# Mutations in an antibody Fv modelled against a plastocyanin-like domain

The target was a plastocyanin-like domain-containing protein from a Chloroflexota bacterium, possibly represented here by a single domain.

Target sequence: MSLHDSDPVFPAWIDVGTGATVRWTNYGSAPQILRSGTPERPRPFFTAWIPPDASFSYTFTRTGTFEFFLQAHPEVQGKVTIR

Starting Fv (VH and VL, each numbered sequentially): VH: QVQLVQSGAEVKKPGSSVKVSCKASGGTLSNYPVGWVRQAPGQGLEWVGSVIPVYDKTNYARKFQGRVTITADKSSNIAYMELTSLRFEDTAVYYCARLPDATNRIVIRVEGIDTDVWGQGTTVTVSS VL: QSALTQPPSASGSPGQSVTISCTGTYNDGRRMKLVSWYQQHAGKVPKLMIFEVSYRASGVPDRFSGSKSGNTASLTVSGLQAEDEADYYCSSFDLSKLYEVFGGGTKLTVL

Predicted complex (target, then binder):
């Protein structure tokens, strides 16, 4: 069995304290756009263009749950819970 | 830190089955890939298969297809590997490992926190 | 038969540097980007030393370093010490296939 770009993917559920820095690294061959929120409700906390081999980091300073998704692959979703 | 604690050693006869458990404490398995790796005496590390508990998605090494089942119980934070039709060459130490949190082609890390952790190993001996 | 090739052995004297190579079949560069290195002393569980090619795991001294060039990853152990004598395995994790492969291992001997 293999995972394809179009397969439903597991949410990345990250549960950390305030002040944590999360790093997304693109190991794929195509650039990706990482957006906060969900595909149905994008949020304005971050939008990042991440080309192959590049990273985007974001430091969470407020408590809450912050969703994210890939614009070109909106089935690729996750969330960060900040306590 | 997360710790993975595996079930105890097993002595089995050829043709039987074994089910090894891997329980996480101090963290969760549910949204991480959990891999199973074995090491026969005097041999290197060999991947058996993996599961992503939240989606119950699995993949197995070709040589174990049809004989291995890897599962996870998200509520209890336990992963399992069951290997059937045991052969003498299945004698090995079996390890579980929590792999990095990832979505598709993006790897996600929290700075300062290690997510890769291995269990202590479970010796499975197949003898008649 | 691993898709990752390591030399079966390596050696060095205390204080020297040793580099262990890990060469993969390269149809998809992603595998070589998620290279990990494990140290295993006899009778012990494997210990993660390096992940994502070059990042050191917690508590790993900086004399352990990782790098990659093309489809070959390298683990360098500088300032070699007696306790570095162990087996070293590289691995590559394929995120799209949920599948991992290990090199055959390198026995490092400290002379």
């Amino acid at each position: 069995m293999s995972l394809h770009d179009s397969d439903p993917v597991f949410p990345a559920w990250i549960d950390v304290g305030t002040g944590a820095t999360v790093r997304w690294t693109n190991y794929g061959s195509a650039p990706q756009i990482l957006r906060s929120g969900t595909p149905e409700r994008p949020r304005p906390f971050f939008t990042a263009w991440i080309p192959p081999d590049a990273s985007f980091s974001y430091t969470f300073t407020r408590t809450g749950t912050f969703e994210f998704f890939l614009q070109a692959h909106p089935e690729v979703q996750g969330k960060v819970t900040i306590r | 830190q997360v710790q993975l604690v595996q079930s105890g050693a097993e002595v089995k006869k050829p043709g039987s089955s074994v089910k090894v458990s891997c329980k996480a404490s101090g963290g969760t398995l549910s949204n991480y890939p959990v891999g199973w790796v074995r090491q026969a005496p005097g041999q290197g590390l060999e991947w058996v298969g993996s599961v992503i508990p939240v989606y119950d998605k699995t993949n197995y090494a070709r040589k174990f297809q049809g004989r291995v089942t890897i599962t996870a119980d998200k509520s209890s934070n336990i992963a399992y590997m069951e290997l059937t039709s045991l052969r003498f060459e299945d004698t090995a130490v079996y390890y579980c490992a929590r792999l990095p949190d990832a979505t598709n082609r993006i790897v996600i890390r929290v700075e300062g926190i290690d997510t890769d952790v291995w269990g202590q190993g479970t010796t499975v001996t197949v003898s008649s | 038969q691993s898709a990752l090739t390591q030399p079966p052995s390596a050696s060095g004297s205390p204080g020297q540097s040793v580099t262990i190579s890990c060469t993969g079949t390269y149809n998809d560069g992603r595998r070589m980007k998620l290279v990990s290195w494990y140290q295993q002393h006899a009778g012990k569980v494997p210990k993660l030393m390096i992940f994502e090619v070059s990042y050191r795991a917690s508590g790993v001294p900086d004399r352990f370093s990782g790098s990659k060039s093309g489809n070959t990853a390298s683990l360098t152990v500088s300032g070699l010490q007696a306790e570095d004598e162990a087996d070293y395995y590289c691995s590559s994790f394929d995120l799209s296939k949920l599948y991992e492969v290990f090199g055959g291992g390198t026995k490092l001997t400290v002379l």

All structures and effects on binding are computed estimates, presumably reasonable but not measured.

(1) The first candidate carried VH S30R, in CDR-H1, and its predicted binding was essentially unchanged from the starting design. The serine had made no consistent contact with the target, and the longer arginine only grazed target W13. So marginal a contact apparently added little, and the starting design remained the current lead.

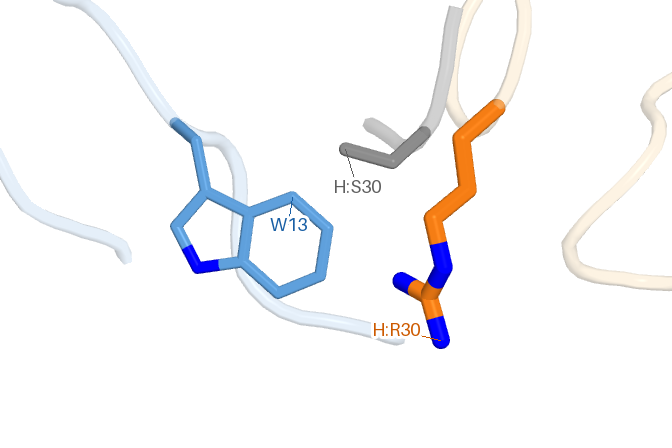
VH S30R near target W13, with the old side chain in gray, the new one in orange and target residues in blue, as in all close-ups. In every panel, a dashed line is a polar contact in that particular model; some don't hold up in repeat predictions, and the text doesn't count them.

(2) Combining VH N31S in CDR-H1 with VH R109K in CDR-H3 gave a much poorer predicted binder. In the current lead, VH N31 lay against target W13, while VH R109 rested on target R23 and shared backbone hydrogen bonding with it. The candidate could not be placed reliably on the target, so its contacts could not be interpreted. Both mutations were chemically conservative, but either or both could have caused the loss, and neither was kept.

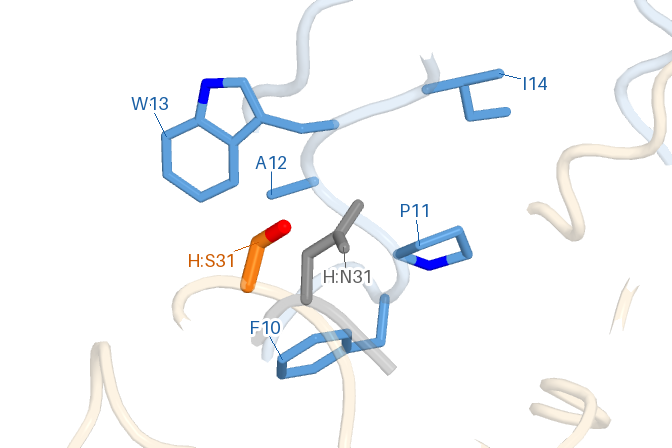
VH N31S beside target F10, P11, A12, W13 and I14.

(3) With VL S96R, in CDR-L3, predicted binding stayed about the same. The serine had only brushed target S2 and L3, whereas the arginine reached target D5 and formed a salt bridge. Ion pairs on a protein surface often yield little because both partners give up water and freedom of movement, which may have applied here. The mutation was not carried forward.

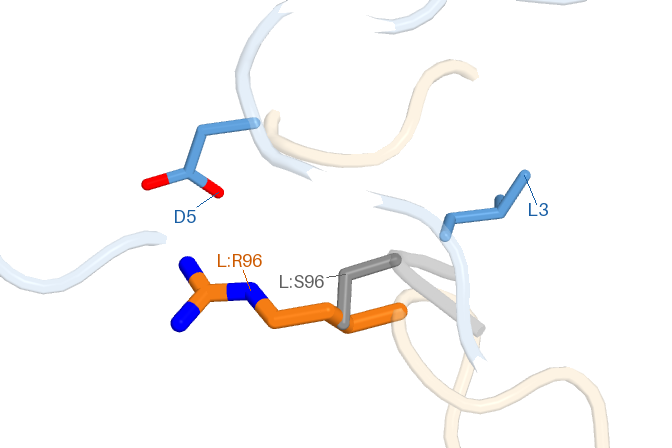
VL S96R with target L3 and D5.

(4) VH Y55V, in CDR-H2, improved predicted binding. The tyrosine had covered target V9, F10 and P11 and hydrogen-bonded to the backbone of V9 and F10. The valine gave up these interactions and made only slight contact with target P8, so the contacts did not explain the gain. A smaller side chain may have let the antibody settle more comfortably against this target loop. The candidate became the current lead.

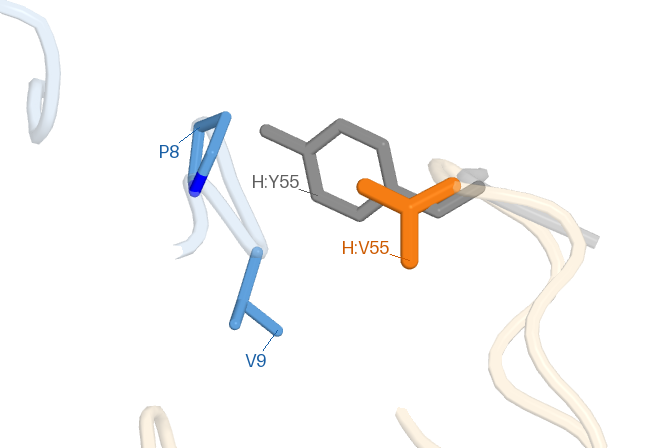
VH Y55V near target P8 and V9, with the old binder superimposed on the new pose.

(5) The next candidate paired VH N59Y in CDR-H2 with VH V107D in CDR-H3, and predicted binding was sharply reduced. VH N59 had been peripheral, just reaching target M1. VH V107 had been central, pairing its backbone with target T25 and setting its side chain against target Y27. No dependable binding pose emerged for the candidate. Aspartate is charged and favors extended strands much less than valine does, making it the likelier cause, although the pair did not isolate it. Both mutations were discarded.

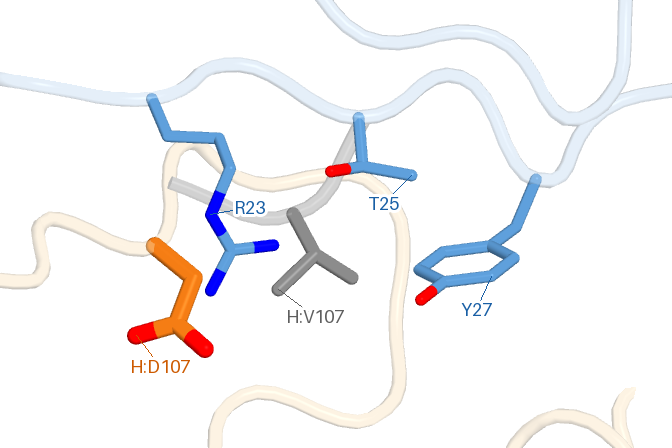
VH V107D near target R23, T25 and Y27, with the candidate superimposed on the earlier design's pose.

(6) VH D101Q and VH A102Y, adjacent in CDR-H3, together produced a better predicted binder. The aspartate had made only glancing contact with target F10 and A12, and the alanine with target V9 and F10. The longer, neutral glutamine lay against target A12 and hydrogen-bonded to the backbone of target W13, while the tyrosine met target F10. An amide suits an exposed backbone edge and an aromatic ring suits a phenylalanine, so either could have contributed. Both joined VH Y55V in the current lead.

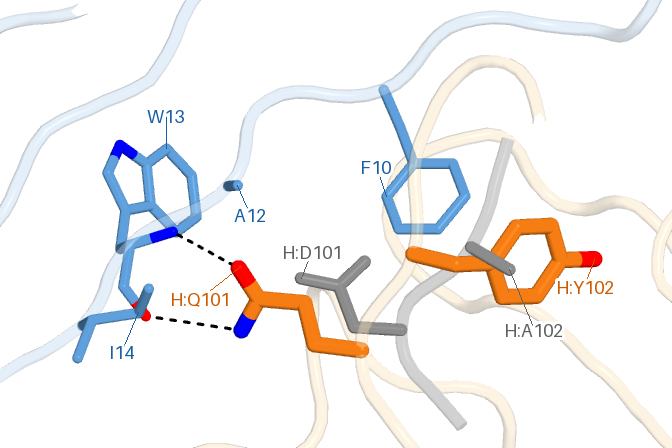
VH D101Q and A102Y against target F10, A12, W13 and I14.

(7) A candidate with VH I106F in CDR-H3 and VL K33T in CDR-L1 showed greatly reduced predicted binding. The isoleucine had sat against target W24 and N26, and the phenylalanine additionally reached target T25, Q32, I50 and L70. The threonine still touched target Y27 but replaced the lysine's salt bridge to target D53 with a hydrogen bond. VL R31 took up a salt bridge to D53 instead. Meanwhile, VH V107 and VL E52 both lost contact with target Y27, and VL E52 gained a hydrogen bond to target T25. The wider reach of the ring may have been outweighed by disruption around Y27, but the effects of the two mutations could not be separated. Neither was retained.

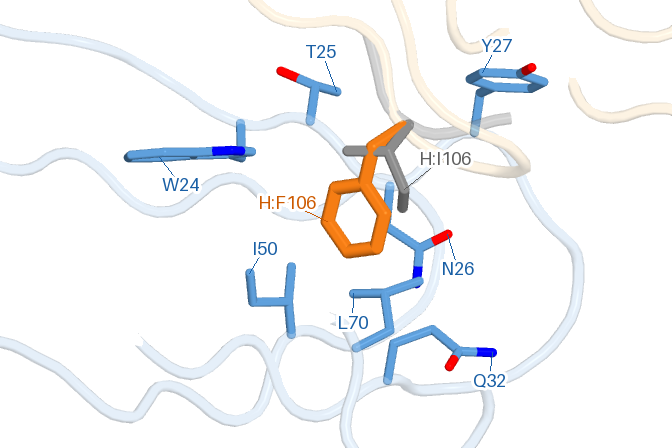
VH I106F among target W24, T25, N26, Y27, Q32, I50 and L70.

(8) VH V107H, on its own, made the Fv a far poorer predicted binder. Histidine preserved both the backbone pairing with target T25 and the contact with target Y27, but its neighbors shifted. VH R105 left target G28 for L70 and H73, and VH N104 lost target V76. Together with the earlier aspartate candidate, this suggested that the position needs a compact, nonpolar, strand-favoring residue to hold the loop in place. Valine was kept.

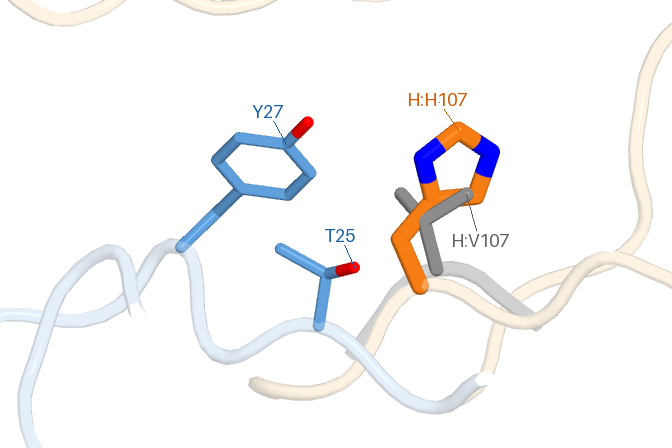
VH V107H with target T25 and Y27.

(9) Predicted binding was reduced by VH I108V, in CDR-H3. Isoleucine had fitted against a hydrophobic cluster formed by target I14, W24 and F68. Valine, one carbon shorter, retained I14 and W24 and touched target A12, but no longer reached F68. New contacts elsewhere, from VH K57 to the backbone of target S6 and from VH I106 to target L70, did not compensate. The loss probably reflected poorer filling of the cluster, and the current lead stood.

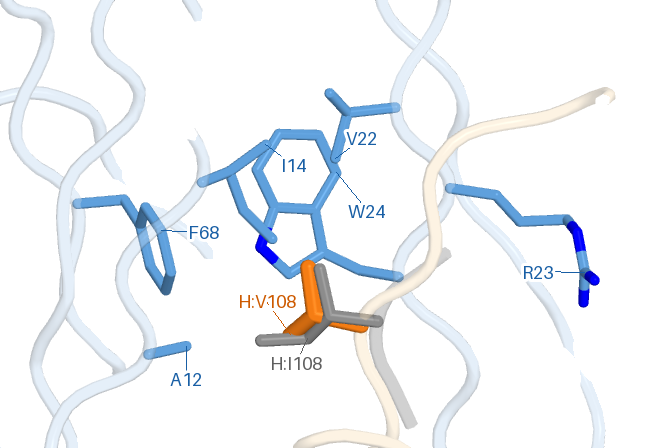
VH I108V among target A12, I14, V22, R23, W24 and F68.

(10) The candidate carrying VH R109L was a much poorer predicted binder. In the current lead, the arginine paired its backbone with target R23 while bringing the two positive charges close together. Leucine preserved the pairing and removed this apparent repulsion, and VH I106 gained contact with target L70. These changes did not account for the result. The arginine may have supported the loop in a way that its target contacts did not reveal, and it was retained.

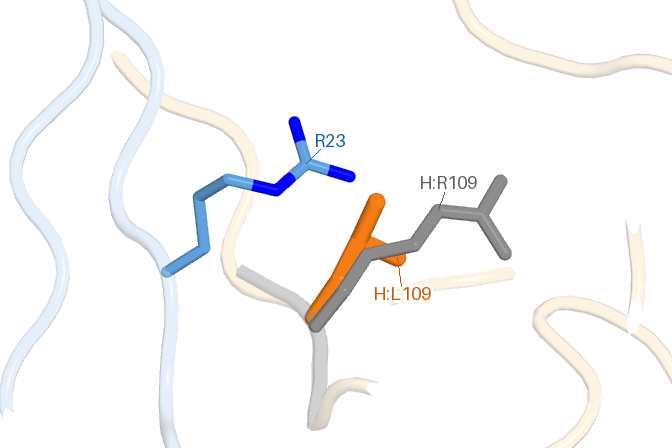
VH R109L beside target R23.

(11) VH I106S caused a large reduction in predicted binding. The serine lost the isoleucine's contacts with target W24 and N26 and touched target V76 instead, as the whole pose shifted. VH Q101 lost its hold on target A12 and W13, and VH T103 left V76. New contacts formed from VH Y32 to the backbone of target D15, from VH N104 to target D5 and from VH R105 to target F68. Isoleucine therefore appeared to be a hydrophobic anchor that a small polar residue could not replace, and the earlier phenylalanine candidate gave no support for enlarging it. The current lead did not change.

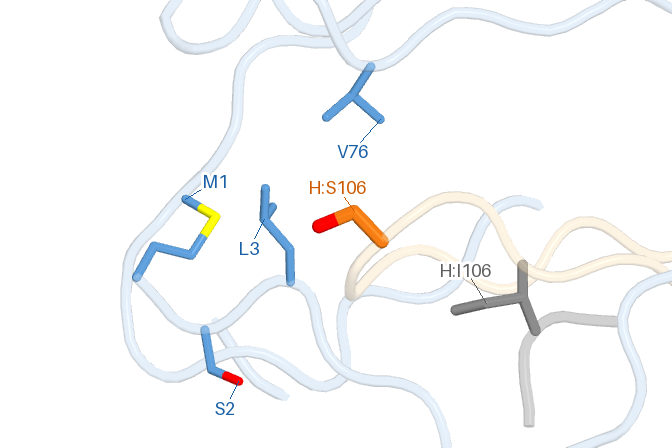
VH I106S with target M1, S2, L3 and V76, showing the old binder superimposed on the new pose.

(12) Introducing VH Q101H and VH E111D, both in CDR-H3, reduced predicted binding. Histidine lay against target F10 and A12 but lacked the glutamine's hydrogen bond to the backbone of target W13. Aspartate kept the backbone pairing and contact with target T21, yet lost the glutamate's salt bridge to target R23 and its hydrogen bond to target S57, probably because it was too short. VH N104 also lost target V76. Each mutation removed polar interactions, so neither could be singled out, and both were dropped.

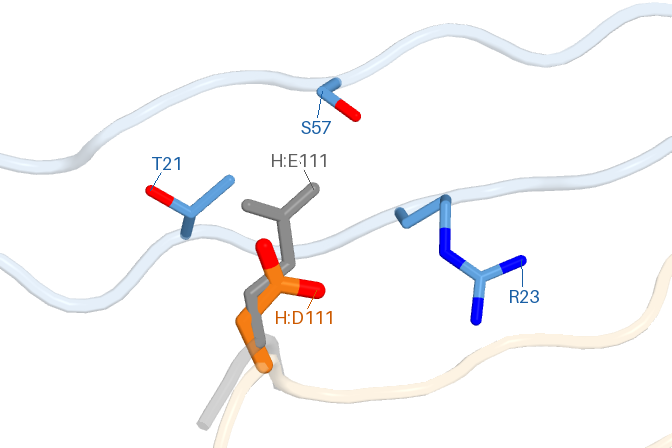
VH E111D with target T21, R23 and S57.

(13) With VH N31H in CDR-H1 and VH N104D in CDR-H3, the Fv was probably a poorer predicted binder. Histidine kept the contacts of VH N31 with target F10 and W13 and added A12, but lost the hydrogen bond to the backbone of target P11. VH N104 had rested on target V76, whereas the aspartate found no stable partner. A negative charge may be ill suited to this nonpolar spot, although the lost hydrogen bond could equally have mattered. Both asparagines stayed.

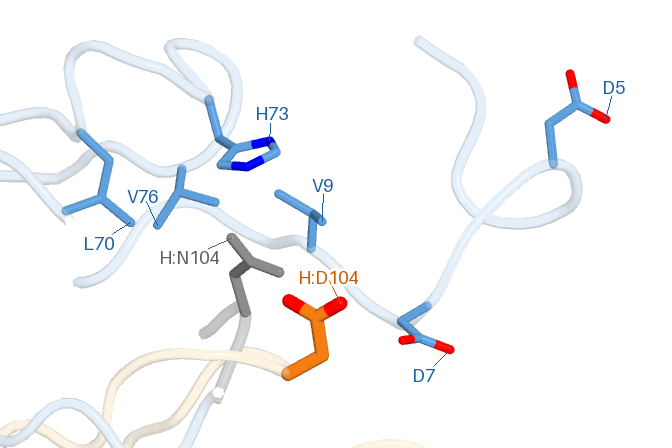
VH N104D near target D5, D7, V9, L70, H73 and V76.

(14) VH R109I reduced predicted binding, though less severely than leucine had. Isoleucine maintained the backbone pairing with target R23 and also lay against that residue. Its branching near the backbone favors strands, which may explain the milder loss. Removing the positive charge again brought no benefit, and the earlier lysine candidate, though confounded by a second mutation, offered no evidence that charge alone sufficed. Arginine remained in the current lead.

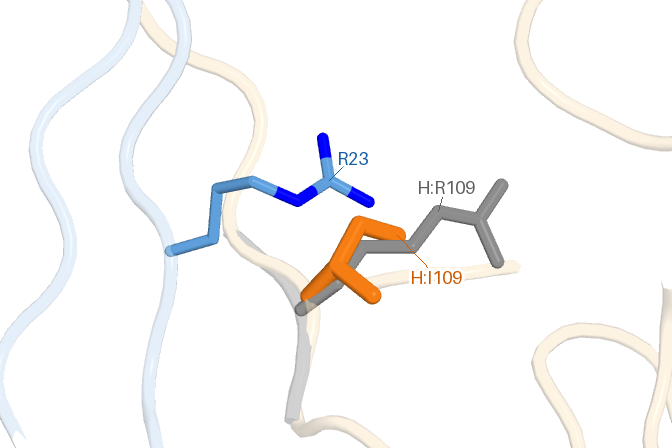
VH R109I beside target R23.

(15) VH S30R was tested again, now alongside VH Y55V, D101Q and A102Y, and predicted binding was improved. Neither the serine nor the arginine held a consistent contact with the target, so no direct interaction explained the gain. Since the same mutation had been neutral in the starting design, any benefit may have been indirect and dependent on the intervening mutations. The candidate became the current lead.

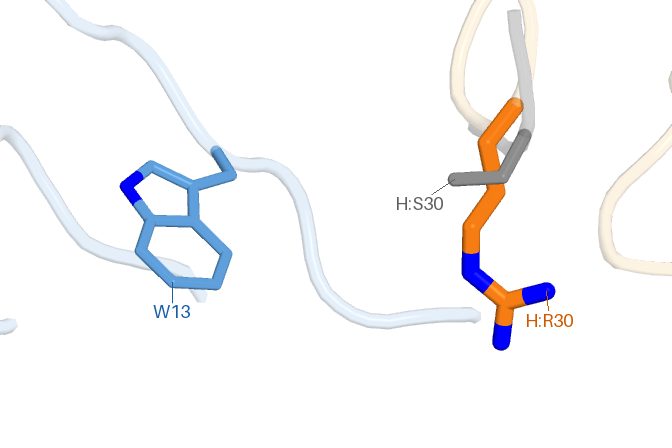
VH S30R near target W13.

This last candidate was the best overall, carrying VH S30R, Y55V, D101Q and A102Y with VL unaltered. It was a far better predicted binder than the starting design, and its interface was modelled with confidence.

Final Fv: VH: QVQLVQSGAEVKKPGSSVKVSCKASGGTLRNYPVGWVRQAPGQGLEWVGSVIPVVDKTNYARKFQGRVTITADKSSNIAYMELTSLRFEDTAVYYCARLPQYTNRIVIRVEGIDTDVWGQGTTVTVSS VL: QSALTQPPSASGSPGQSVTISCTGTYNDGRRMKLVSWYQQHAGKVPKLMIFEVSYRASGVPDRFSGSKSGNTASLTVSGLQAEDEADYYCSSFDLSKLYEVFGGGTKLTVL

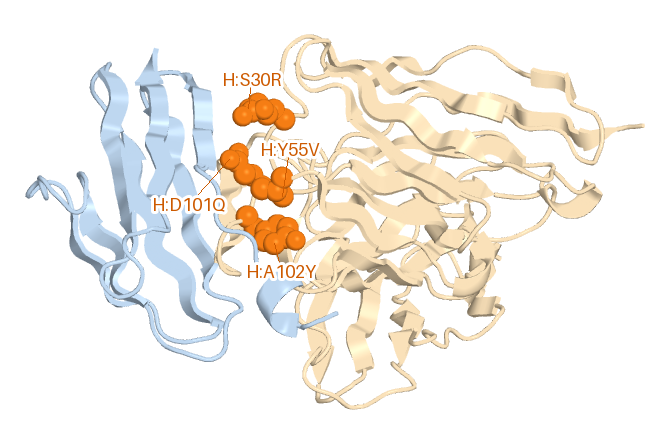
The final complex, with the target in pale blue, the Fv in pale orange and side chains that differ from the start as orange spheres.

The predictions favored an extended CDR-H3 running along the target's strand edge, with the backbones of VH R105, V107, R109 and E111 paired to target Y27, T25, R23 and T21. Along this stretch they favored branched hydrophobic side chains: VH I106 against target W24, VH V107 against Y27, and VH I108 reaching I14, W24 and F68. Arginine was preferred at VH 109 despite the nearby like charge, and glutamate at VH 111 was long enough to reach target R23 and S57.

Around this core, the best predicted binder used neutral amides at VH 31 and 101 to bond to the backbone of target P11 and W13, and VH I52, V54 and V55 to cover target F10. VL K33, L34, E52 and L95 surrounded target Y27, with VL K33 also bridging to target D53. The predictions argued against polar or differently sized replacements at VH 106 to 108, aliphatic residues at VH 109 and tyrosine at VH 55. They also gave no reason to favor a mutation simply because it added contacts or a peripheral salt bridge.